# Substitutions in a minibinder against a flavodoxin-like fold domain-containing protein

The target is a flavodoxin-like fold domain-containing protein.

Target sequence: MEISVILAHPYPESFNHAIYQTVLETLKKNGHQIQAHNLYEEGFNPLLEGSELATGETSDLLVLQHRQEIKKAQGIVIIHPNWWGQPPAILKGWTDRVLRSGVAYQFAEGDDGSGVPEGLLVADTALVFNTSNTPEERELQVFGDPLERIWRDCVFDFCGIKNYYRKMFRVVASSTFDERRQWLEEVEGTISCYFPEDG

Starting binder sequence: HNMTPAERRRARAQRKVDKYGAKLVKKNDKLMRKKMAVLDEAAREGGMSPKLAKKLAKVERQMKKAAAKTRKKAEKVLNKYLEENK

Predicted complex (target, then binder):
């Protein structure tokens, strides 16, 4: 399958990068074709320009490449930390610039925005791996886990993706080597469950 | 800094797409002024007549066509760039 993998973390030695490498290695082992992007490493520009709003088009070559790839993707994997209950700014910008009307969704001709849009993404499955330094009880009771609403409802369901799974690993800052090793084994198992080695 | 050959190829491709984008922005600005003129006339007439609605639809179709043409040109540049970097 064609799988798009998006990483948003600025530090190469982070646990987010370890998750990213495990995802890539497992997808390769299972015989999938990968379009992999480390947004910080690529210098992805997150700023949606006024001309993009006015015309619907982009002159940013990297954004155009991302748009072309995401339209063809049969699976999507996103990896990022929980920052302020949200994705990092660069990944939010990826959503803003890549998941555009005519790329990820569309409204019927003449719709004033009151209708239900048609999702255009052909991916069957989207997976999200998050990391957090907030204990589960505090995060759920105080903050309400807004990333679940963002990815499941606002992004993937809106864009027409039927199978969605998200896992947040907590608490990375205090985790042991053995805990992180077990979490990476879980990542490998999750990838093989959703993107198995069968043609 | 000194660019690698790959970075130079990317910069060249980016400059081509920038030129197409700049042309689209100029054309879109002209069409937007036409659109605003139709809307201003509708306001002076107290509503959108069938004649003005037809003018508006034509301008909007022209905007969409210009954007689609620009995207096609930009995608051709992108695809050539991607092939060169395999």
């Amino acid at each position: 399958m064609e799988i798009s993998v998006i990483l948003a973390h600025p530090y190469p030695e982070s646990f987010n990068h370890a998750i990213y490498q495990t995802v890539l290695e497992t997808l390769k082992k299972n015989g999938h074709q990968i379009q992999a992007h480390n947004l910080y490493e690529e210098g992805f520009n997150p700023l949606l320009e006024g001309s993009e709003l006015a015309t619907g088009e982009t002159s940013d070559l990297l954004v155009l490449q991302h748009r072309q790839e995401i339209k063809k993707a049969q699976g999507i994997v996103i990896i990022h930390p929980n920052w302020w209950g949200q994705p990092p700014a660069i990944l939010k910008g990826w959503t803003d610039r890549v998941l555009r009307s005519g790329v990820a969704y569309q409204f019927a001709e003449g719709d004033d925005g009151s209708g239900v849009p048609e999702g255009l993404l052909v991916a069957d499955t989207a997976l999200v791996f998050n990391t957090s330094n907030t204990p589960e009880e505090r995060e759920l009771q105080v903050f309400g886990d807004p990333l679940e609403r963002i990815w499941r409802d606002c992004v993937f369901d809106f864009c027409g993706i039927k199978n969605y799974y998200r896992k947040m690993f907590r608490v990375v800052a205090s985790s042991t080597f053995d805990e992180r090793r077990q979490w990476l084994e879980e990542v490998e198992g999750t990838i093989s469950c959703y993107f198995p080695e069968d043609g | 800094h000194n660019m690698t050959p790959a970075e130079r190829r990317r910069a060249r491709a980016q400059r081509k797409v920038d030129k197409y984008g700049a042309k689209l922005v100029k054309k879109n600005d002209k069409l937007m002024r036409k659109k605003m003129a139709v809307l201003d006339e509708a306001a002076r007439e107290g509503g959108m007549s069938p004649k003005l609605a037809k003018k508006l639809a034509k301008v909007e179709r022209q905007m969409k066509k210009a954007a689609a043409k620009t995207r096609k040109k930009a995608e051709k540049v992108l695809n050539k760039y991607l092939e060169e970097n395999k």

All structures and binding outcomes described here are computed rather than measured.

## Round 1: A13→S

Following A13→S, the target is predicted to be bound worse than by the parent sequence, here the starting design. In the binder's first helix, both side chains only graze target L61. A hydroxyl may suit this nonpolar neighbour less well.

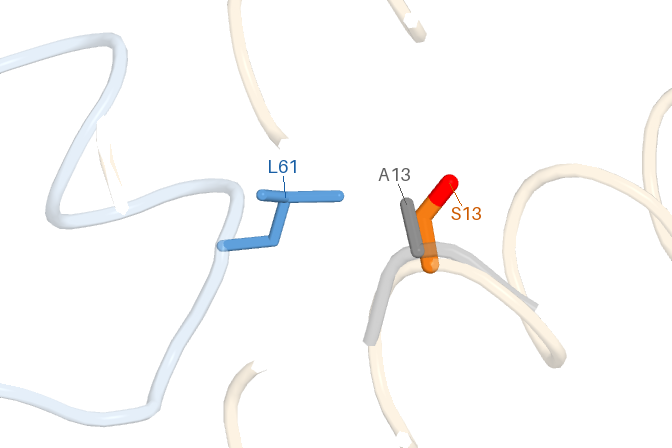
A13→S beside target L61, with the old side chain in gray, the new one in orange and the target in blue. Dashes in these pictures mark polar contacts in a single prediction; the text counts only contacts that most of the models share.

## Round 2: N28→H

Predicted binding improves after N28→H. The asparagine, in the binder's first helix, rests against target T55, whereas histidine also reaches A54. The broader ring probably covers more of these small side chains. H28 is carried forward.

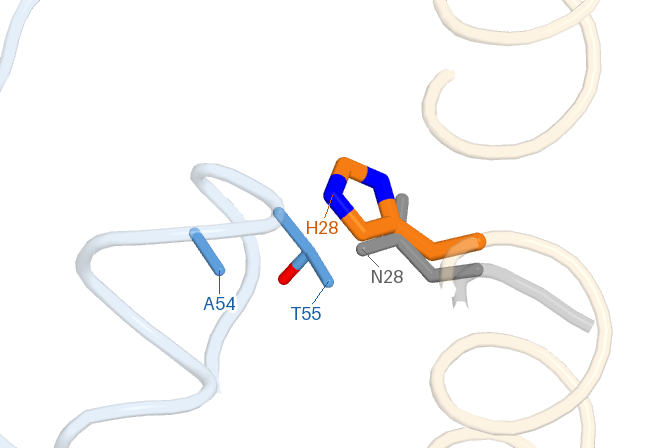
N28→H with target A54 and T55.

## Round 3: R10→F

For R10→F, the computed result is a loss in binding relative to the parent sequence. The first-helix arginine skims target L61 and L62. Phenylalanine settles against L61, but binder Y81 loses its contact there, suggesting that the rings compete for the same leucine.

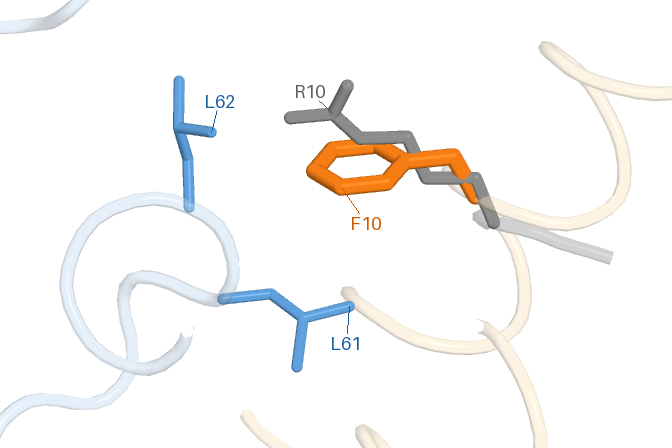
R10→F with target L61 and L62.

## Round 4: A68→E

The predicted effect of A68→E on binding is neutral. Neither residue makes a lasting target contact from this site in the binder's second helix. The salt bridge from binder K64 to target E109 disappears without evident cost. A68 is retained.

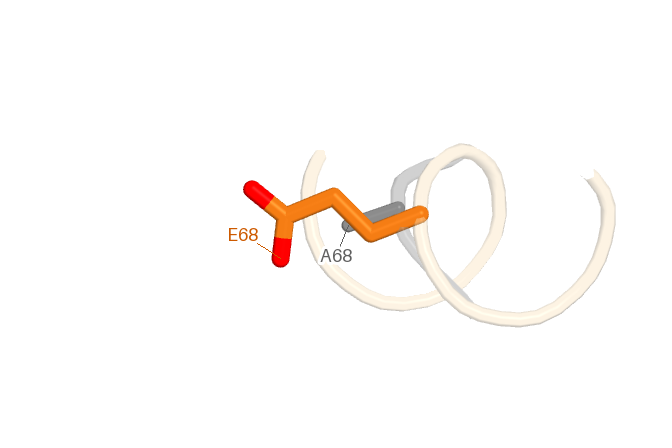
A68→E, with no target residue near enough to be drawn.

## Round 5: Q14→R

With Q14→R in place, the target is expected to be engaged far worse than by the parent sequence. From the first helix, glutamine hydrogen-bonds to the backbone of target S59 and L61. The variant cannot be placed reliably, perhaps because the longer arginine cannot reproduce that geometry.

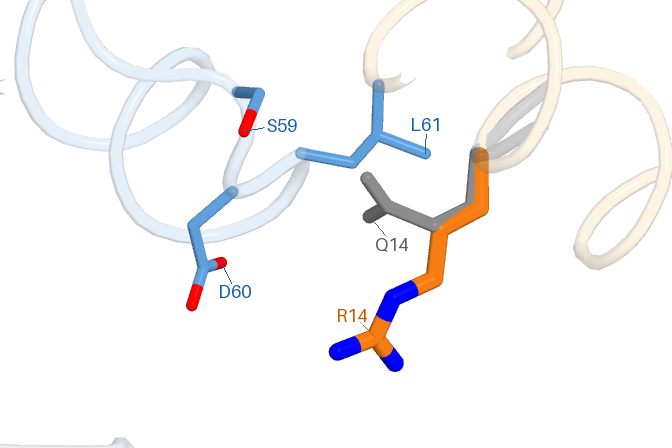
Q14→R laid onto the earlier design's pose, with target S59, D60 and L61.

## Round 6: L78→I

Following L78→I, the target is predicted to be bound far less well. This second-helix leucine nestles among target L61, L64, Q65 and Q68, while the variant has no dependable binding geometry. Isoleucine is equally hydrophobic but branches nearer the backbone, so shape probably matters here.

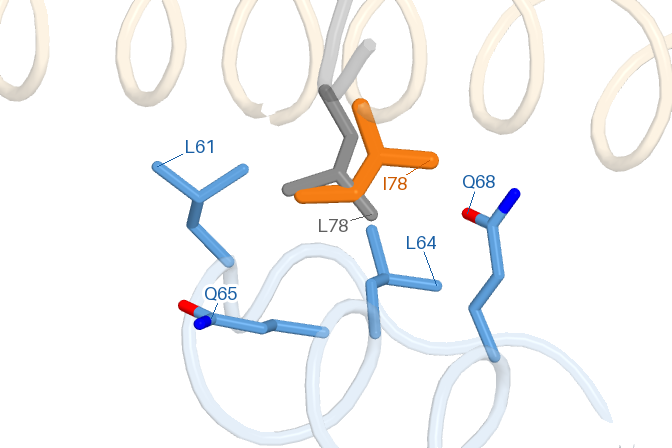
L78→I with target L61, L64, Q65 and Q68.

## Round 7: N79→D

Modelled binding remains comparable after N79→D. Both residues hydrogen-bond from the second helix to target Q68, plausibly because each offers an acceptor oxygen to its amide. The parent sequence keeps N79.

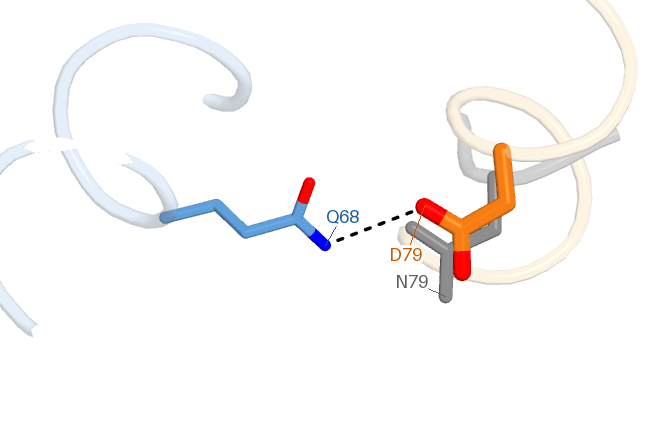
N79→D with target Q68.

## Round 8: A74→F

For A74→F, predicted binding is on a par with the parent sequence. The second-helix alanine scarcely reaches target L64, whereas phenylalanine lies against T58, S59 and L64. Binder D18 gains a hydrogen bond to target S59, but binder A67 loses contact with target E57, so the changes may cancel. A74 stays.

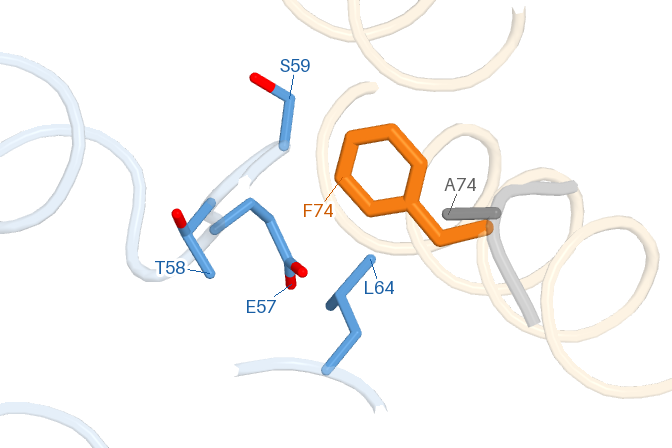
A74→F with target E57, T58, S59 and L64.

## Round 9: A67→H

The effect of A67→H is a large reduction in predicted binding. Alanine, in the second helix, sits against the target loop residue E57. No reliable complex emerges with histidine, whose ring may be too bulky for that space.

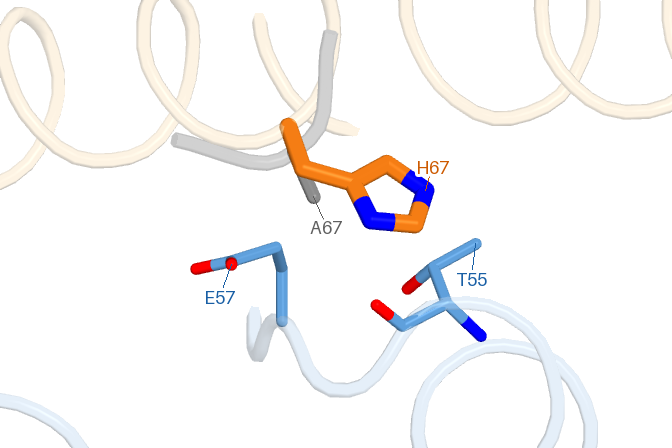
A67→H with target T55 and E57.

## Round 10: L24→V

With L24→V in place, modelled engagement of the target is far poorer. The first-helix leucine spans target T55 and E57, and the variant's placement is uncertain. Valine may be too short to reach them, and it is also less favorable in a helix.

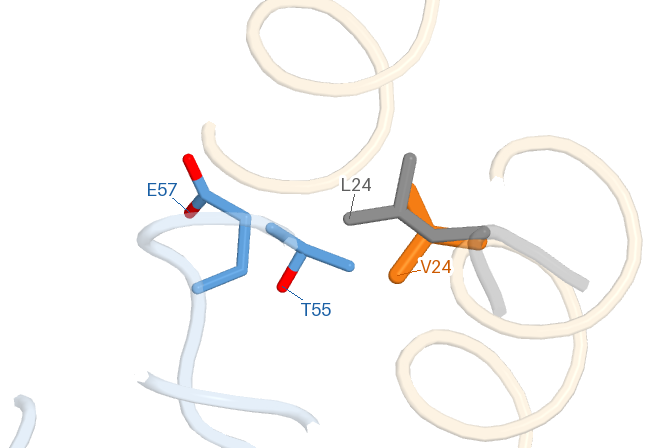
L24→V with target T55 and E57.

## Round 11: A74→Y

Following A74→Y, the target is expected to be bound about as well as by the parent sequence. Like phenylalanine, tyrosine extends alanine's marginal contact into packing with target T58, S59 and L64, and binder D18 again bonds to S59. Binder A67 and L78 lose contact with target E57 and L61, respectively, possibly offsetting this. The substitution is not kept.

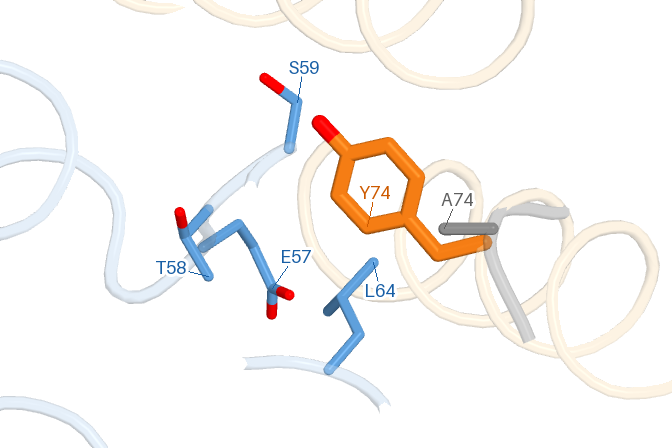
A74→Y with target E57, T58, S59 and L64.

## Round 12: L78→T

For L78→T, the computed result is a large loss in binding. Leucine's fit against target L61, L64, Q65 and Q68 gives way to a poorly defined complex. Threonine is smaller and more polar, and shares isoleucine's early branching, again suggesting a need for leucine's shape.

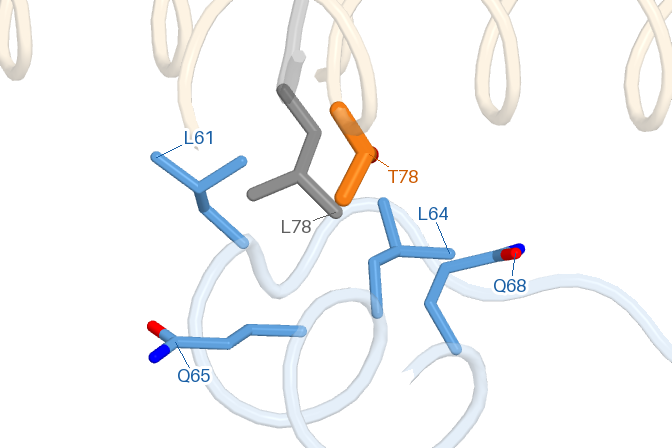
L78→T with target L61, L64, Q65 and Q68.

## Round 13: A13→R

Judged against the parent sequence, A13→R sharply reduces predicted binding. Alanine lightly brushes target L61, and the variant finds no trustworthy placement. A long, charged side chain is probably hard to accommodate beside that leucine.

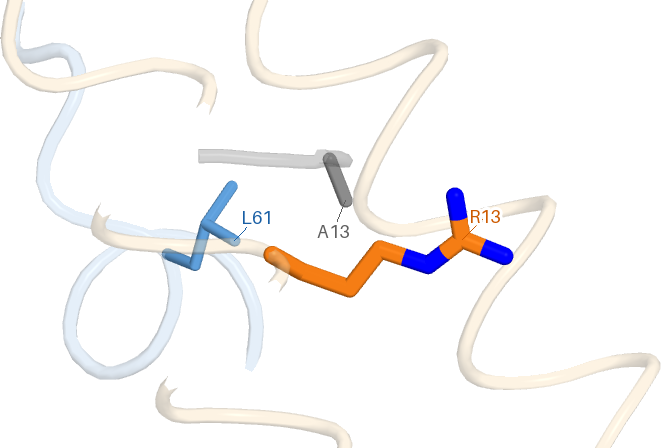
A13→R with target L61.

## Round 14: D18→K

With D18→K in place, the target is predicted to be engaged better than by the parent sequence. Either residue only just meets target S59 from the first helix. Binder A13 and Q14 now pack against target L61, while binder L82 loses contact with target Q65. The lysine's own contacts do not explain the gain, though its charge may suit the target loop bearing E57 and D60. K18 is carried forward with H28.

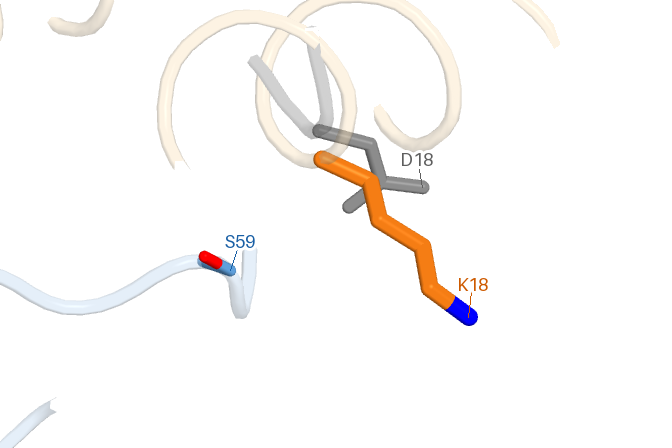
D18→K with target S59.

## Round 15: A13→L

Computed binding deteriorates after A13→L. Alanine now sits against target L61, but leucine only grazes it, and binder Q14 and Y81 also lose their packing there. Together with serine and arginine, this suggests that position 13 should be both small and nonpolar.

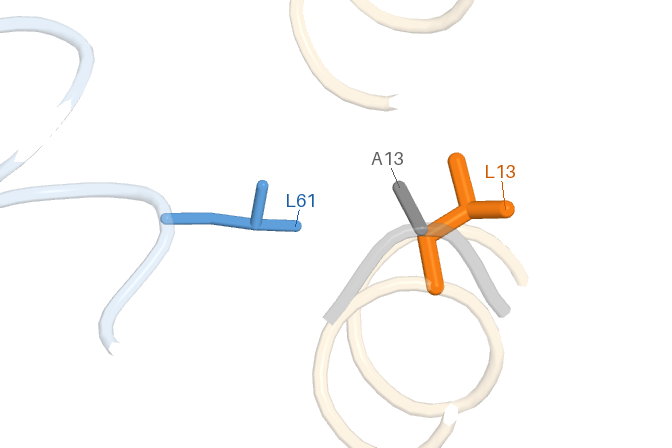
A13→L with target L61.

## Round 16: G21→H

For G21→H, the result is a predicted gain in binding over the parent sequence. The first-helix glycine hardly meets target S59. Histidine hydrogen-bonds to target S51 and lies against S51, E57, T58 and S59, apparently filling vacant space along a polar surface. Replacing glycine may also steady the helix. H21 is kept.

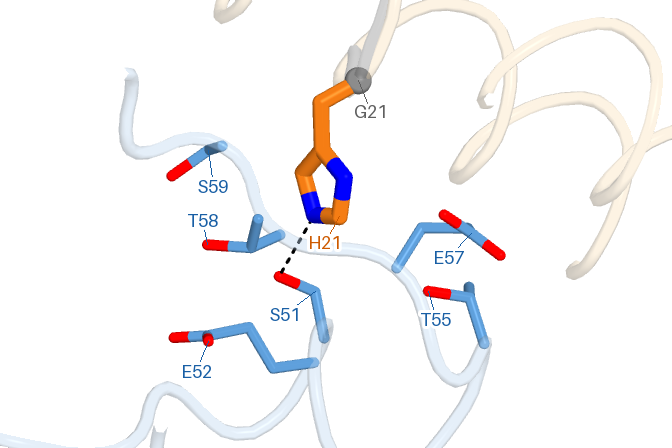
G21→H with target S51, E52, T55, E57, T58 and S59.

## D18→K + G21→H + N28→H

The best design combines D18→K + G21→H + N28→H. It is predicted to bind far better than the starting design, and its interface is modelled with confidence.

Final binder sequence: HNMTPAERRRARAQRKVKKYHAKLVKKHDKLMRKKMAVLDEAAREGGMSPKLAKKLAKVERQMKKAAAKTRKKAEKVLNKYLEENK

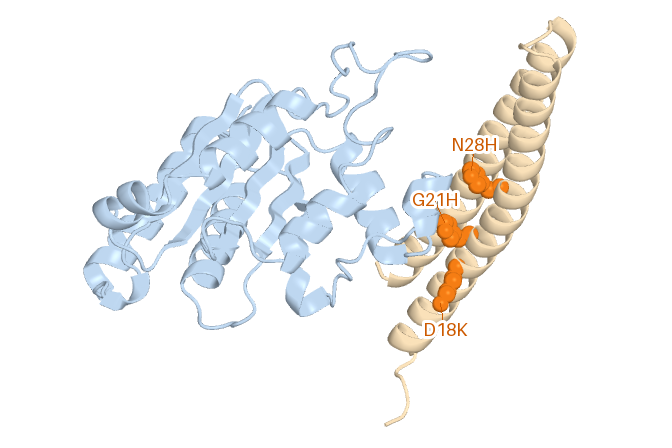
The final complex, with the target in pale blue, the binder in pale orange and the side chains that differ from the start as orange spheres.

The predictions favor a binder whose two helices cover the target's E57–D60 loop and the helical residues on either side. In the binder's first helix, they favor a small, nonpolar A13 beside target L61, the Q14 amide bonded to the backbone of target S59 and L61, and lysine over aspartate at position 18. Further along, binder L24 reaches target T55 and E57, while histidine rings at 21 and 28 extend the interface to target S51 and A54, respectively.

In the second helix, they favor a small A67 against target E57 and leucine at 78 against target L61, L64, Q65 and Q68. Either asparagine or aspartate at 79 can bond to target Q68. Binder V17, K64, R71, E75 and Y81 also contact the target, but their preferences are untested.

The substitutions to avoid, by these predictions, are larger or polar residues at 13, arginine at 14, histidine at 67, β-branched residues at 24 or 78, and phenylalanine at 10. Added contact alone is not enough: aromatic rings at 74 touch more of the target, but packing is lost elsewhere and predicted binding stays about the same.